The binder covers a patch of loops on a pentapeptide repeat-containing protein from Nitrososphaerota, where lysines and arginines flank a stretch of aromatic and aliphatic side chains. It is a 64-residue minibinder that meets this surface with two helices. All structures and binding effects described here come from computation, not measurement.

Target: MTEKSAWLNLLMESKINQFNEWRMANISVKIDLSGMDFSGKNLSNAYLNAIKCIGANLSNCNLSKTNFAQSEITDSNFENADLTDAILIYGNLKNSKFMNSNLTRTNFMWSDLRNCDLRGSKFDRTVFVEAKLQNAKLDPLDKESGYLKFAKLE

Starting binder: DDKKRREIHDLIIEIIEEIEKVEDPKRRREFFKELKDILLNTPSYKTMIKKLKELLKMIKEEVQ

Predicted complex (target, then binder):
């Protein structure tokens, strides 16, 4: 059994406390979730900072309080995901789908959200300071909201 | 700690609101740089809250 198989099973089985304990003891291990299907899983509170996660299916996931800081998460599907209180600062999220997600208190500071689809999402105290949002799809009313303060829209 | 996480987010929002009152764009960028350093380089929530409160006080004093 490989080390990747062991920690991946913890995530897939929603044993997040055990995964986080392993992660804190193994911070140098490179985590790559690219191409994986986590749809509908409960990953709440997971320590997933500084990971590679390209083209992953995270739709319908509970990602509340998950730490994705400084992670590479391009071309990924977060449709219908709960990202309440999630940390995505300095994330590379280009070309990702966030349609109908809950982004309440989600922190996207300094993240790259270019070409993302954010339509139908809930924005409540969501932070986009210095985030790149060029070519992102937003509902028209959301474009006029104060939560986009200091975001780079063009 | 959920309580500390929420307090940090609330402090970030308040800091952004005070930075918005800073008229000089160069000073705004400097304050955002300090905010970034705190959020990326502070290992505990307790210490981060203390540093965020200190930054907020500094910005409020400059805005007055």
């Amino acid at each position: 059994m490989t080390e990747k198989s062991a920690w991946l099973n913890l995530l897939m089985e929603s044993k997040i406390n055990q995964f986080n304990e392993w992660r804190m003891a193994n911070i140098s291990v490179k985590i790559d979730l690219s191409g994986m299907d986590f749809s509908g899983k409960n990953l709440s509170n997971a320590y997933l900072n500084a990971i590679k996660c390209i083209g992953a299916n995270l739709s319908n996931c509970n990602l509340s309080k998950t730490n994705f800081a400084q992670s590479e998460i391009t071309d990924s599907n977060f449709e219908n995901a709960d990202l309440t209180d999630a940390i995505l600062i300095y994330g590379n999220l280009k070309n990702s789908k966030f349609m109908n997600s809950n982004l309440t208190r989600t922190n996207f500071m300094w993240s790259d959200l270019r070409n993302c689809d954010l339509r139908g999402s809930k924005f409540d105290r969501t932070v986009f300071v210095e985030a790149k949002l060029q070519n992102a799809k937003l509902d028209p009313l959301d474009k006029e909201s104060g939560y986009l303060k200091f975001a780079k829209l063009e | 700690d959920d309580k500390k996480r929420r307090e940090i987010h609330d402090l970030i929002i308040e800091i952004i609101e005070e930075i918005e009152k800073v008229e000089d764009p160069k000073r705004r960028r400097e304050f955002f740089k300090e905010l970034k350093d705190i959020l990326l380089n502070t290992p505990s929530y307790k210490t981060m809250i203390k540093k965020l409160k200190e930054l907020l006080k500094m910005i409020k004093e400059e805005v007055q």

Each mutant is built on and compared with the reference, the best design so far. Mutated residues belong to the binder, and the partners they touch belong to the target.

Problem: Arg5 rests against target Lys65, Ile16 against Val129 and Phe150, and Arg28 against Phe150. Is p.Arg5Glu/p.Ile16Tyr/p.Arg28Phe worth pursuing for binding?

Solution: No, predicted binding is far worse, with no reliable pose. A charge reversal and two new rings arrive together, so the cause is unclear.

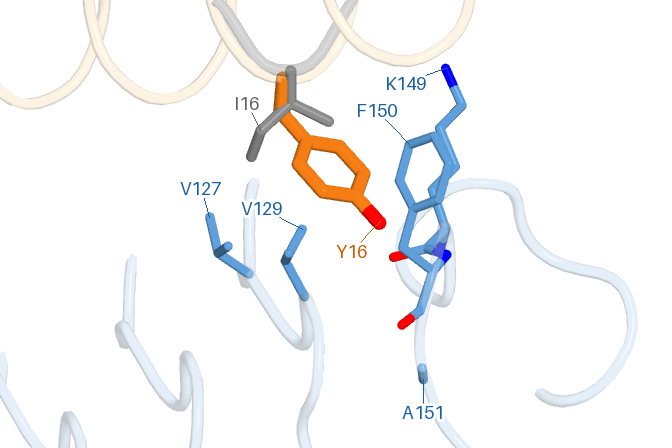
Mutation p.Ile16Tyr overlaid on the reference pose near Val129 and Phe150, with the old side chain gray, the new one orange and target residues blue. Throughout, dashed lines are the polar contacts of just the one model drawn; the text goes by what most predictions agree on, which may be fewer bonds.

Problem: His9 touches target Arg105 and Val127 and hydrogen-bonds to the Arg125 backbone. Lys36 hydrogen-bonds to Tyr90 and lies against Trp110. Does p.Arg5Lys/p.His9Ile/p.Lys36Phe compromise recognition of the target?

Solution: Yes, predicted recognition suffers badly, and the binder cannot be placed confidently. Isoleucine and phenylalanine side chains cannot make those hydrogen bonds, which may contribute.

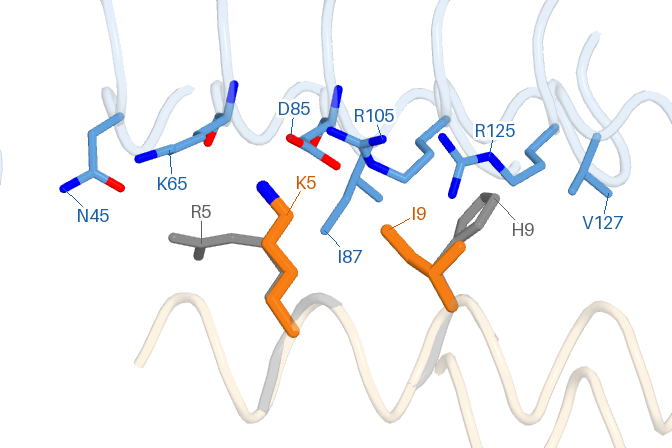
Mutations p.His9Ile/p.Arg5Lys overlaid on the reference pose near Lys65, Arg105 and Arg125.

Problem: Arg6 sits near two like charges, target Arg105 and Arg125, while Leu39 touches Met109 and Trp110. Is binding better after p.Arg6Tyr/p.Leu39Ile, or not?

Solution: It is predicted to be worse. Tyr6 still touches Arg105, without the repulsion, and Ile39 keeps both partners, so the contacts don't explain the decline.

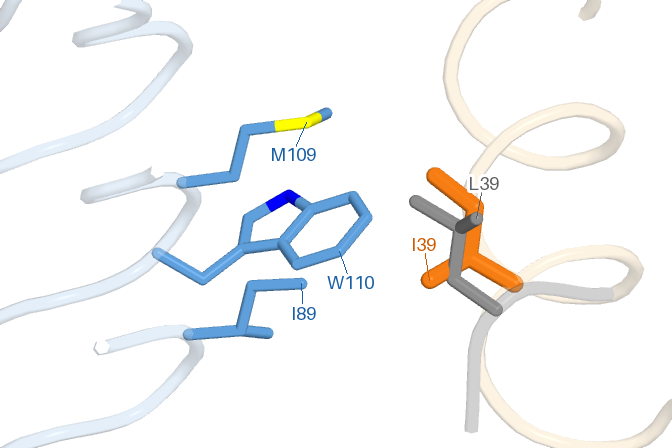
Mutation p.Leu39Ile beside Ile89, Met109 and Trp110.

Problem: Arg5 and Arg6 lean on target Lys65 and Arg105, respectively. Comment on whether p.Arg5Lys/p.Arg6Asp favours or disfavours binding.

Solution: It strongly disfavours predicted binding, leaving no dependable pose. An acid facing arginines looks sensible, but any benefit fails to show alongside Lys5.

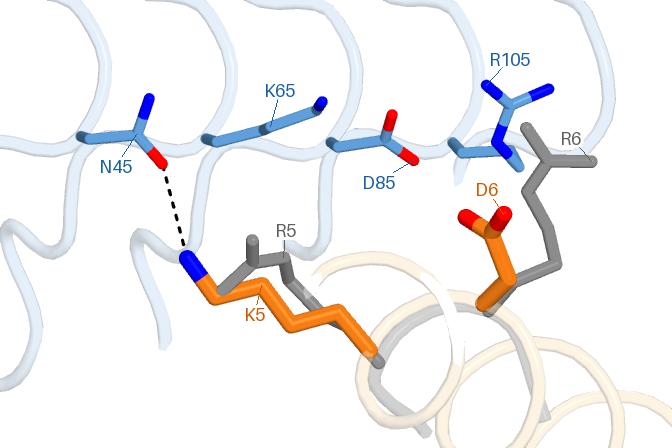
Mutations p.Arg5Lys/p.Arg6Asp near Lys65, Asp85 and Arg105.

Problem: Is p.Arg5Met/p.Lys36Met, which replaces the partners of target Lys65 and Tyr90, worth pursuing for binding?

Solution: No, modelled binding falls sharply and the pose is uncertain. Methionine offers length without charge, so polar tips may matter at one or both sites.

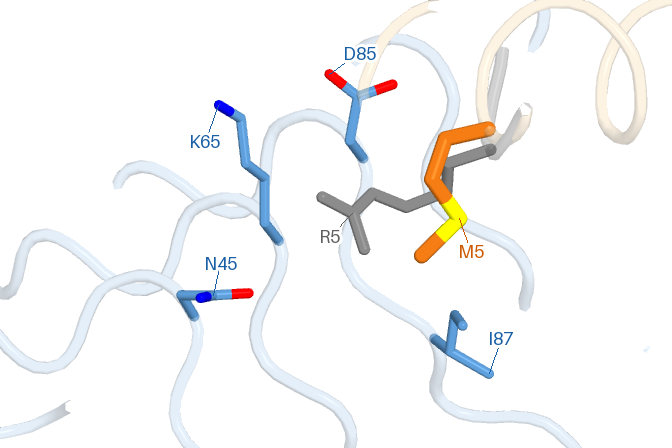
Mutation p.Arg5Met overlaid on the reference pose near Asn45, Lys65 and Asp85.

Problem: Neither Glu17 in the first helix nor Pro25 in the second makes steady target contact. Does p.Glu17Asp/p.Pro25Glu compromise recognition?

Solution: No, predicted recognition improves. Asp17 forms a salt bridge with target Lys149, while Glu25 has no steady partner. The bridge is a plausible reason, though neither mutation is tried alone. Both carry forward in the new reference.

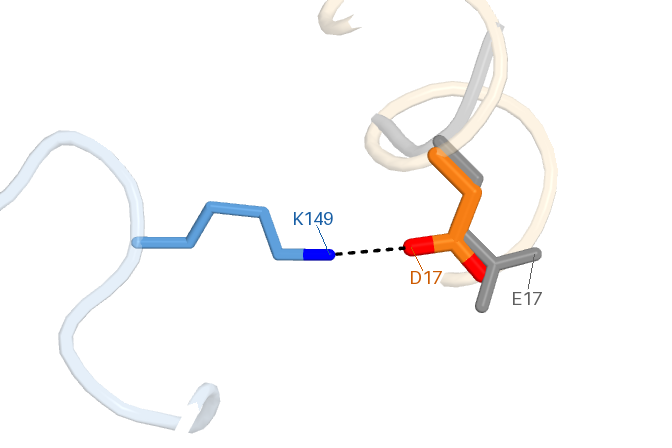
Mutation p.Glu17Asp beside Lys149.

Problem: Ile12 grazes target Asn107 and Met109. Ile16 now covers Val127, Val129 and Phe150, and Leu35 meets Met109. Is binding better after p.Ile12Val/p.Ile16Leu/p.Leu35Met, or not?

Solution: It is computed to be much worse, with no trustworthy pose. All three swaps stay hydrophobic, suggesting that shape matters too.

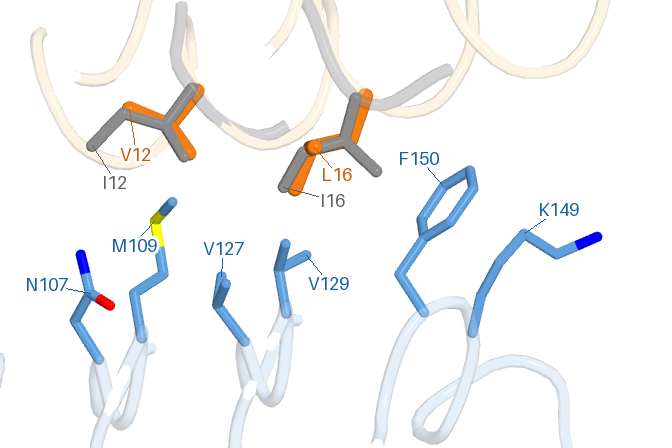
Mutations p.Ile16Leu/p.Ile12Val near Met109, Val127, Val129 and Phe150.

Problem: Arg5 contacts target Lys65, and Ile12 just reaches Asn107 and Met109. Comment on whether p.Arg5Tyr/p.Ile12Lys favours or disfavours binding.

Solution: It heavily disfavours predicted binding, and no convincing pose emerges. Losing the arginine, or disturbing hydrophobic packing at binder position 12, could be responsible.

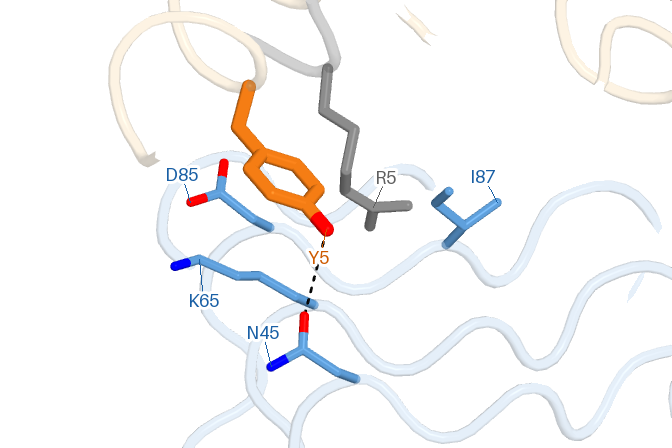
Mutation p.Arg5Tyr near Asn45, Lys65 and Ile87.

Problem: Phe32 lies against target Val129 and Phe150, and Lys36 against Trp110. Is p.Phe32Gln/p.Lys36Gln worth pursuing for binding?

Solution: No, expected binding is far poorer and the placement unresolved. Glutamine probably substitutes badly for a ring on hydrophobic ground, or for a cation beside tryptophan.

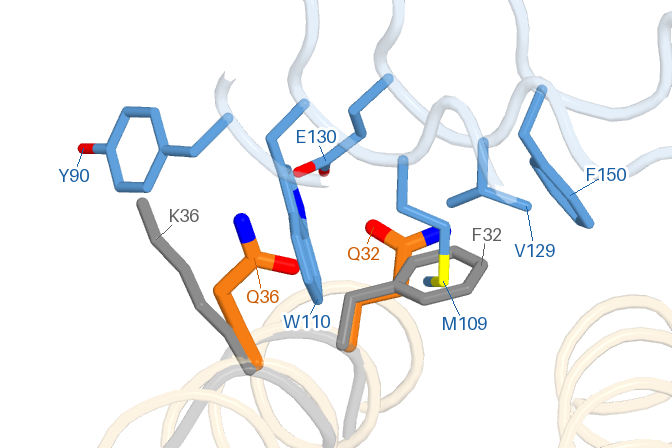
Mutations p.Lys36Gln/p.Phe32Gln overlaid on the reference pose near Trp110, Val129 and Phe150.

Problem: Ile16 and Arg28 share target Phe150, with Ile16 also covering Val127 and Val129. Does p.Ile16Ser/p.Arg28Val compromise recognition?

Solution: Yes, severely, in the prediction. Val28 keeps Phe150, but Ser16 holds only Val127, so thinner hydrophobic packing is a likely cost. Binder Asp2 also trades its Lys65 salt bridge for a hydrogen bond to Tyr47.

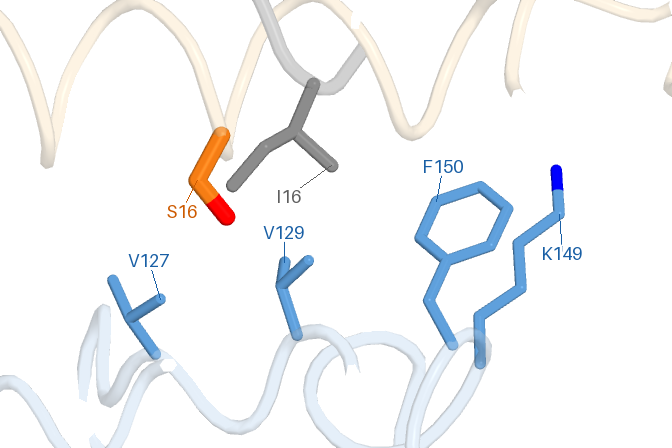
Mutation p.Ile16Ser near Val127, Val129 and Phe150.

Problem: Arg28 touches target Phe150, Leu35 touches Met109, and Leu40 brushes Gln70 and Ile89. Is binding better after p.Arg28Thr/p.Leu35Met/p.Leu40Phe, or not?

Solution: It is predicted to be far worse. The binder shifts: Thr28 keeps Phe150 and Phe40 reaches Tyr90 and Trp110, but Met35 hardly meets Met109. The new ring may gain contacts at the expense of the overall fit.

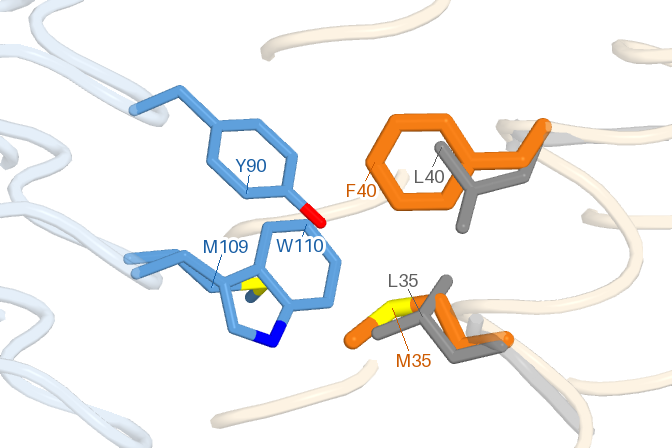
Mutations p.Leu40Phe/p.Leu35Met near Tyr90, Met109 and Trp110, with the old binder overlaid on the new pose.

Problem: Arg5 rests on target Lys65, and Phe32 on Val129 and Phe150. Comment on whether p.Arg5Phe/p.Phe32Met favours or disfavours binding.

Solution: It greatly disfavours modelled binding. Phe5 keeps Lys65, but Met32 turns to Trp110 and Glu130, while binder Arg28 and Leu35 lose Phe150 and Met109. The ring at position 32 may help seat the second helix.

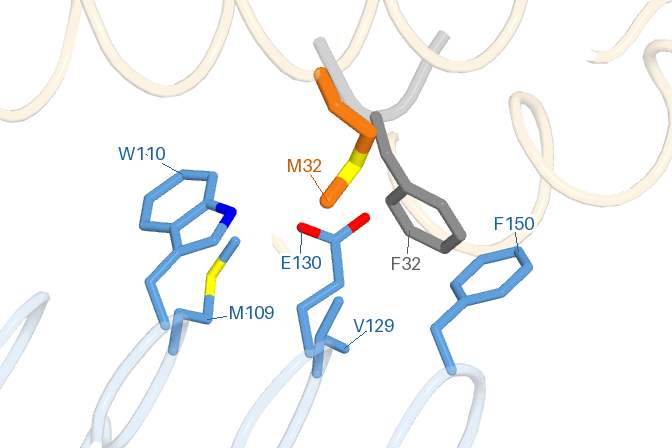
Mutation p.Phe32Met among Trp110, Val129, Glu130 and Phe150.

Problem: Glu20 forms a salt bridge with target Lys149 and touches Phe150, while Leu35 contacts Met109. Is p.Glu20Asp/p.Leu35Lys worth pursuing for binding?

Solution: No, predicted binding drops steeply, without a credible pose. The shorter acid may fall short, or lysine may suit the nonpolar Met109 poorly.

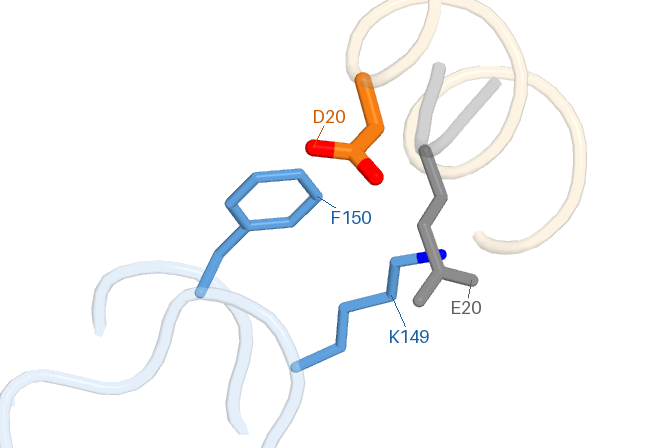
Mutation p.Glu20Asp beside Lys149 and Phe150.

Problem: His9 hydrogen-bonds to the target's Arg125 backbone, Ile12 skims Asn107 and Met109, and Phe32 meets Val129 and Phe150. Does p.His9Ile/p.Ile12Thr/p.Phe32Tyr compromise recognition?

Solution: Yes, computed recognition is far weaker and the pose unreliable. Both mutants carrying Ile9 end this way, hinting that histidine's hydrogen bonding matters, though each has other changes.

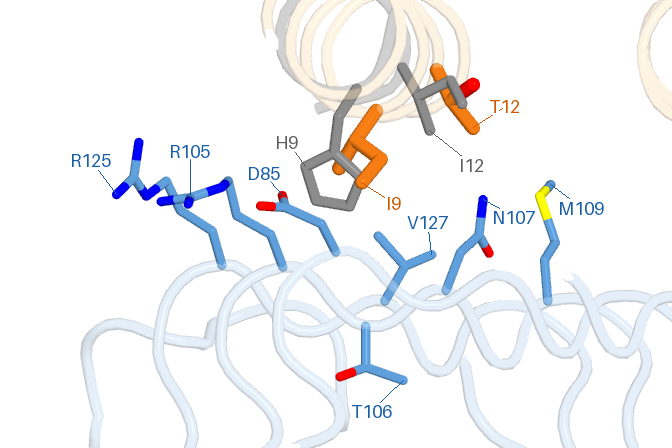
Mutations p.His9Ile/p.Ile12Thr near Arg105, Asn107, Met109 and Arg125.

Problem: Ile16 spans target Val127, Val129 and Phe150, Asp17 pairs with Lys149, and Leu39 touches Trp110. Is binding better after p.Ile16Val/p.Asp17Trp/p.Leu39Phe, or not?

Solution: It is predicted to be worse. In a shifted pose, Trp17 meets Arg125 and Tyr147, and Phe39 adds Ile89 and Tyr90. These gains apparently fail to offset losing the salt bridge and position 16's contact with Phe150.

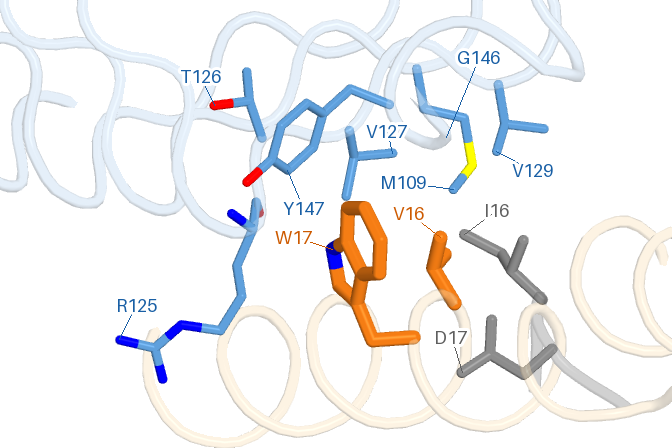
Mutations p.Ile16Val/p.Asp17Trp near Arg125, Val127, Val129 and Tyr147.

Problem: Arg5 and Asp17 engage target Lys65 and Lys149, respectively. Comment on whether p.Arg5Phe/p.Asp17Phe favours or disfavours binding.

Solution: It strongly disfavours predicted binding. The binder moves, putting Phe5 on Asn67, Ala69 and Ile87, and Phe17 on Arg125. Again, a ring seems a poor trade for the salt bridge, although the lost arginine could matter as much.

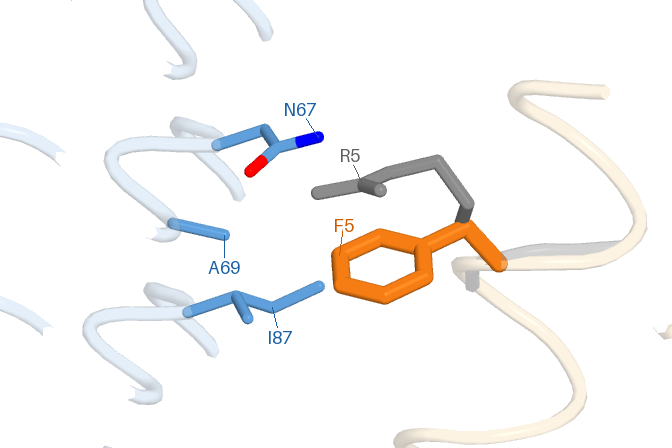
Mutation p.Arg5Phe near Asn67, Ala69 and Ile87, with the old binder overlaid on the new pose.

Problem: Ile13 touches target Arg125 and Val127, Arg28 touches Phe150, and Phe32 touches Val129 and Phe150. Is p.Ile13Phe/p.Arg28Gln/p.Phe32Tyr worth pursuing for binding?

Solution: Yes, it is predicted to bind better and becomes the reference. The pose shifts, and Phe13 adds Arg105 and Tyr147 to its partners. Gln28 keeps Phe150 and hydrogen-bonds to Lys149, while Tyr32 preserves the ring's contacts. Broader packing and one less positive charge near Lys149 may both help, but the credit cannot be divided. Tyr32 also appears in an earlier, much poorer mutant, so context matters.

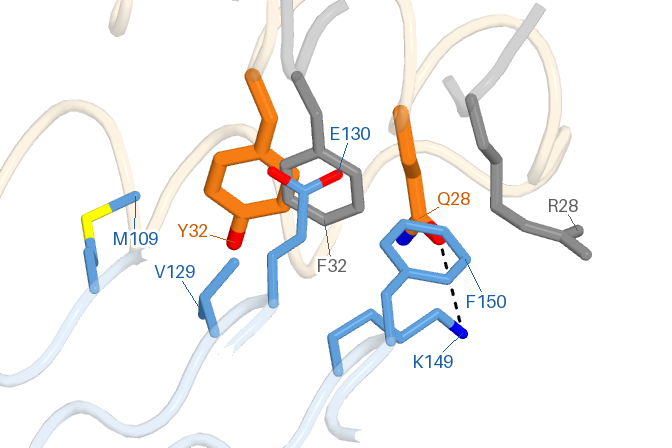
Mutations p.Phe32Tyr/p.Arg28Gln near Val129, Lys149 and Phe150.

The best design overall is p.Ile13Phe/p.Glu17Asp/p.Pro25Glu/p.Arg28Gln/p.Phe32Tyr, with a confidently modelled interface and far better predicted binding than the start.

Final binder: DDKKRREIHDLIFEIIDEIEKVEDEKRQREFYKELKDILLNTPSYKTMIKKLKELLKMIKEEVQ

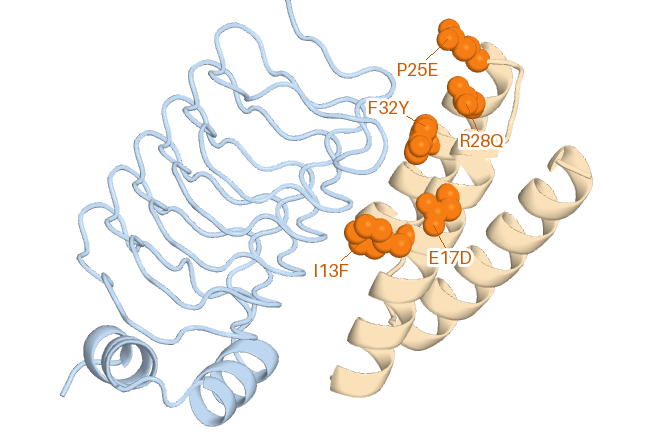
The final complex, with the target pale blue, the binder pale orange and side chains that differ from the start as orange spheres.

The predictions favour a hydrophobic centre with polar edges. In the final pose, binder Phe13 and Ile16 cover target Val127 and Tyr147, Tyr32 lies on Val129 and Phe150, Leu35 meets Met109, and Lys36 and Leu39 rest on Trp110. Acids suit the nearby positive charges: binder Asp17 now pairs with Arg125, and Glu25 with Lys149. At the other end, binder Asp2 and Arg5 hydrogen-bond to target Asn45, and His9 to Asp85.

The predictions also favour keeping Arg5, His9, Ile12, Ile16, Leu35, Lys36 and Leu39 in the binder, since every mutant altering them fares worse, although none isolates a single change. They argue against replacing the acid at position 17 with a ring, removing the ring at position 32, or assuming that a conservative hydrophobic swap is harmless.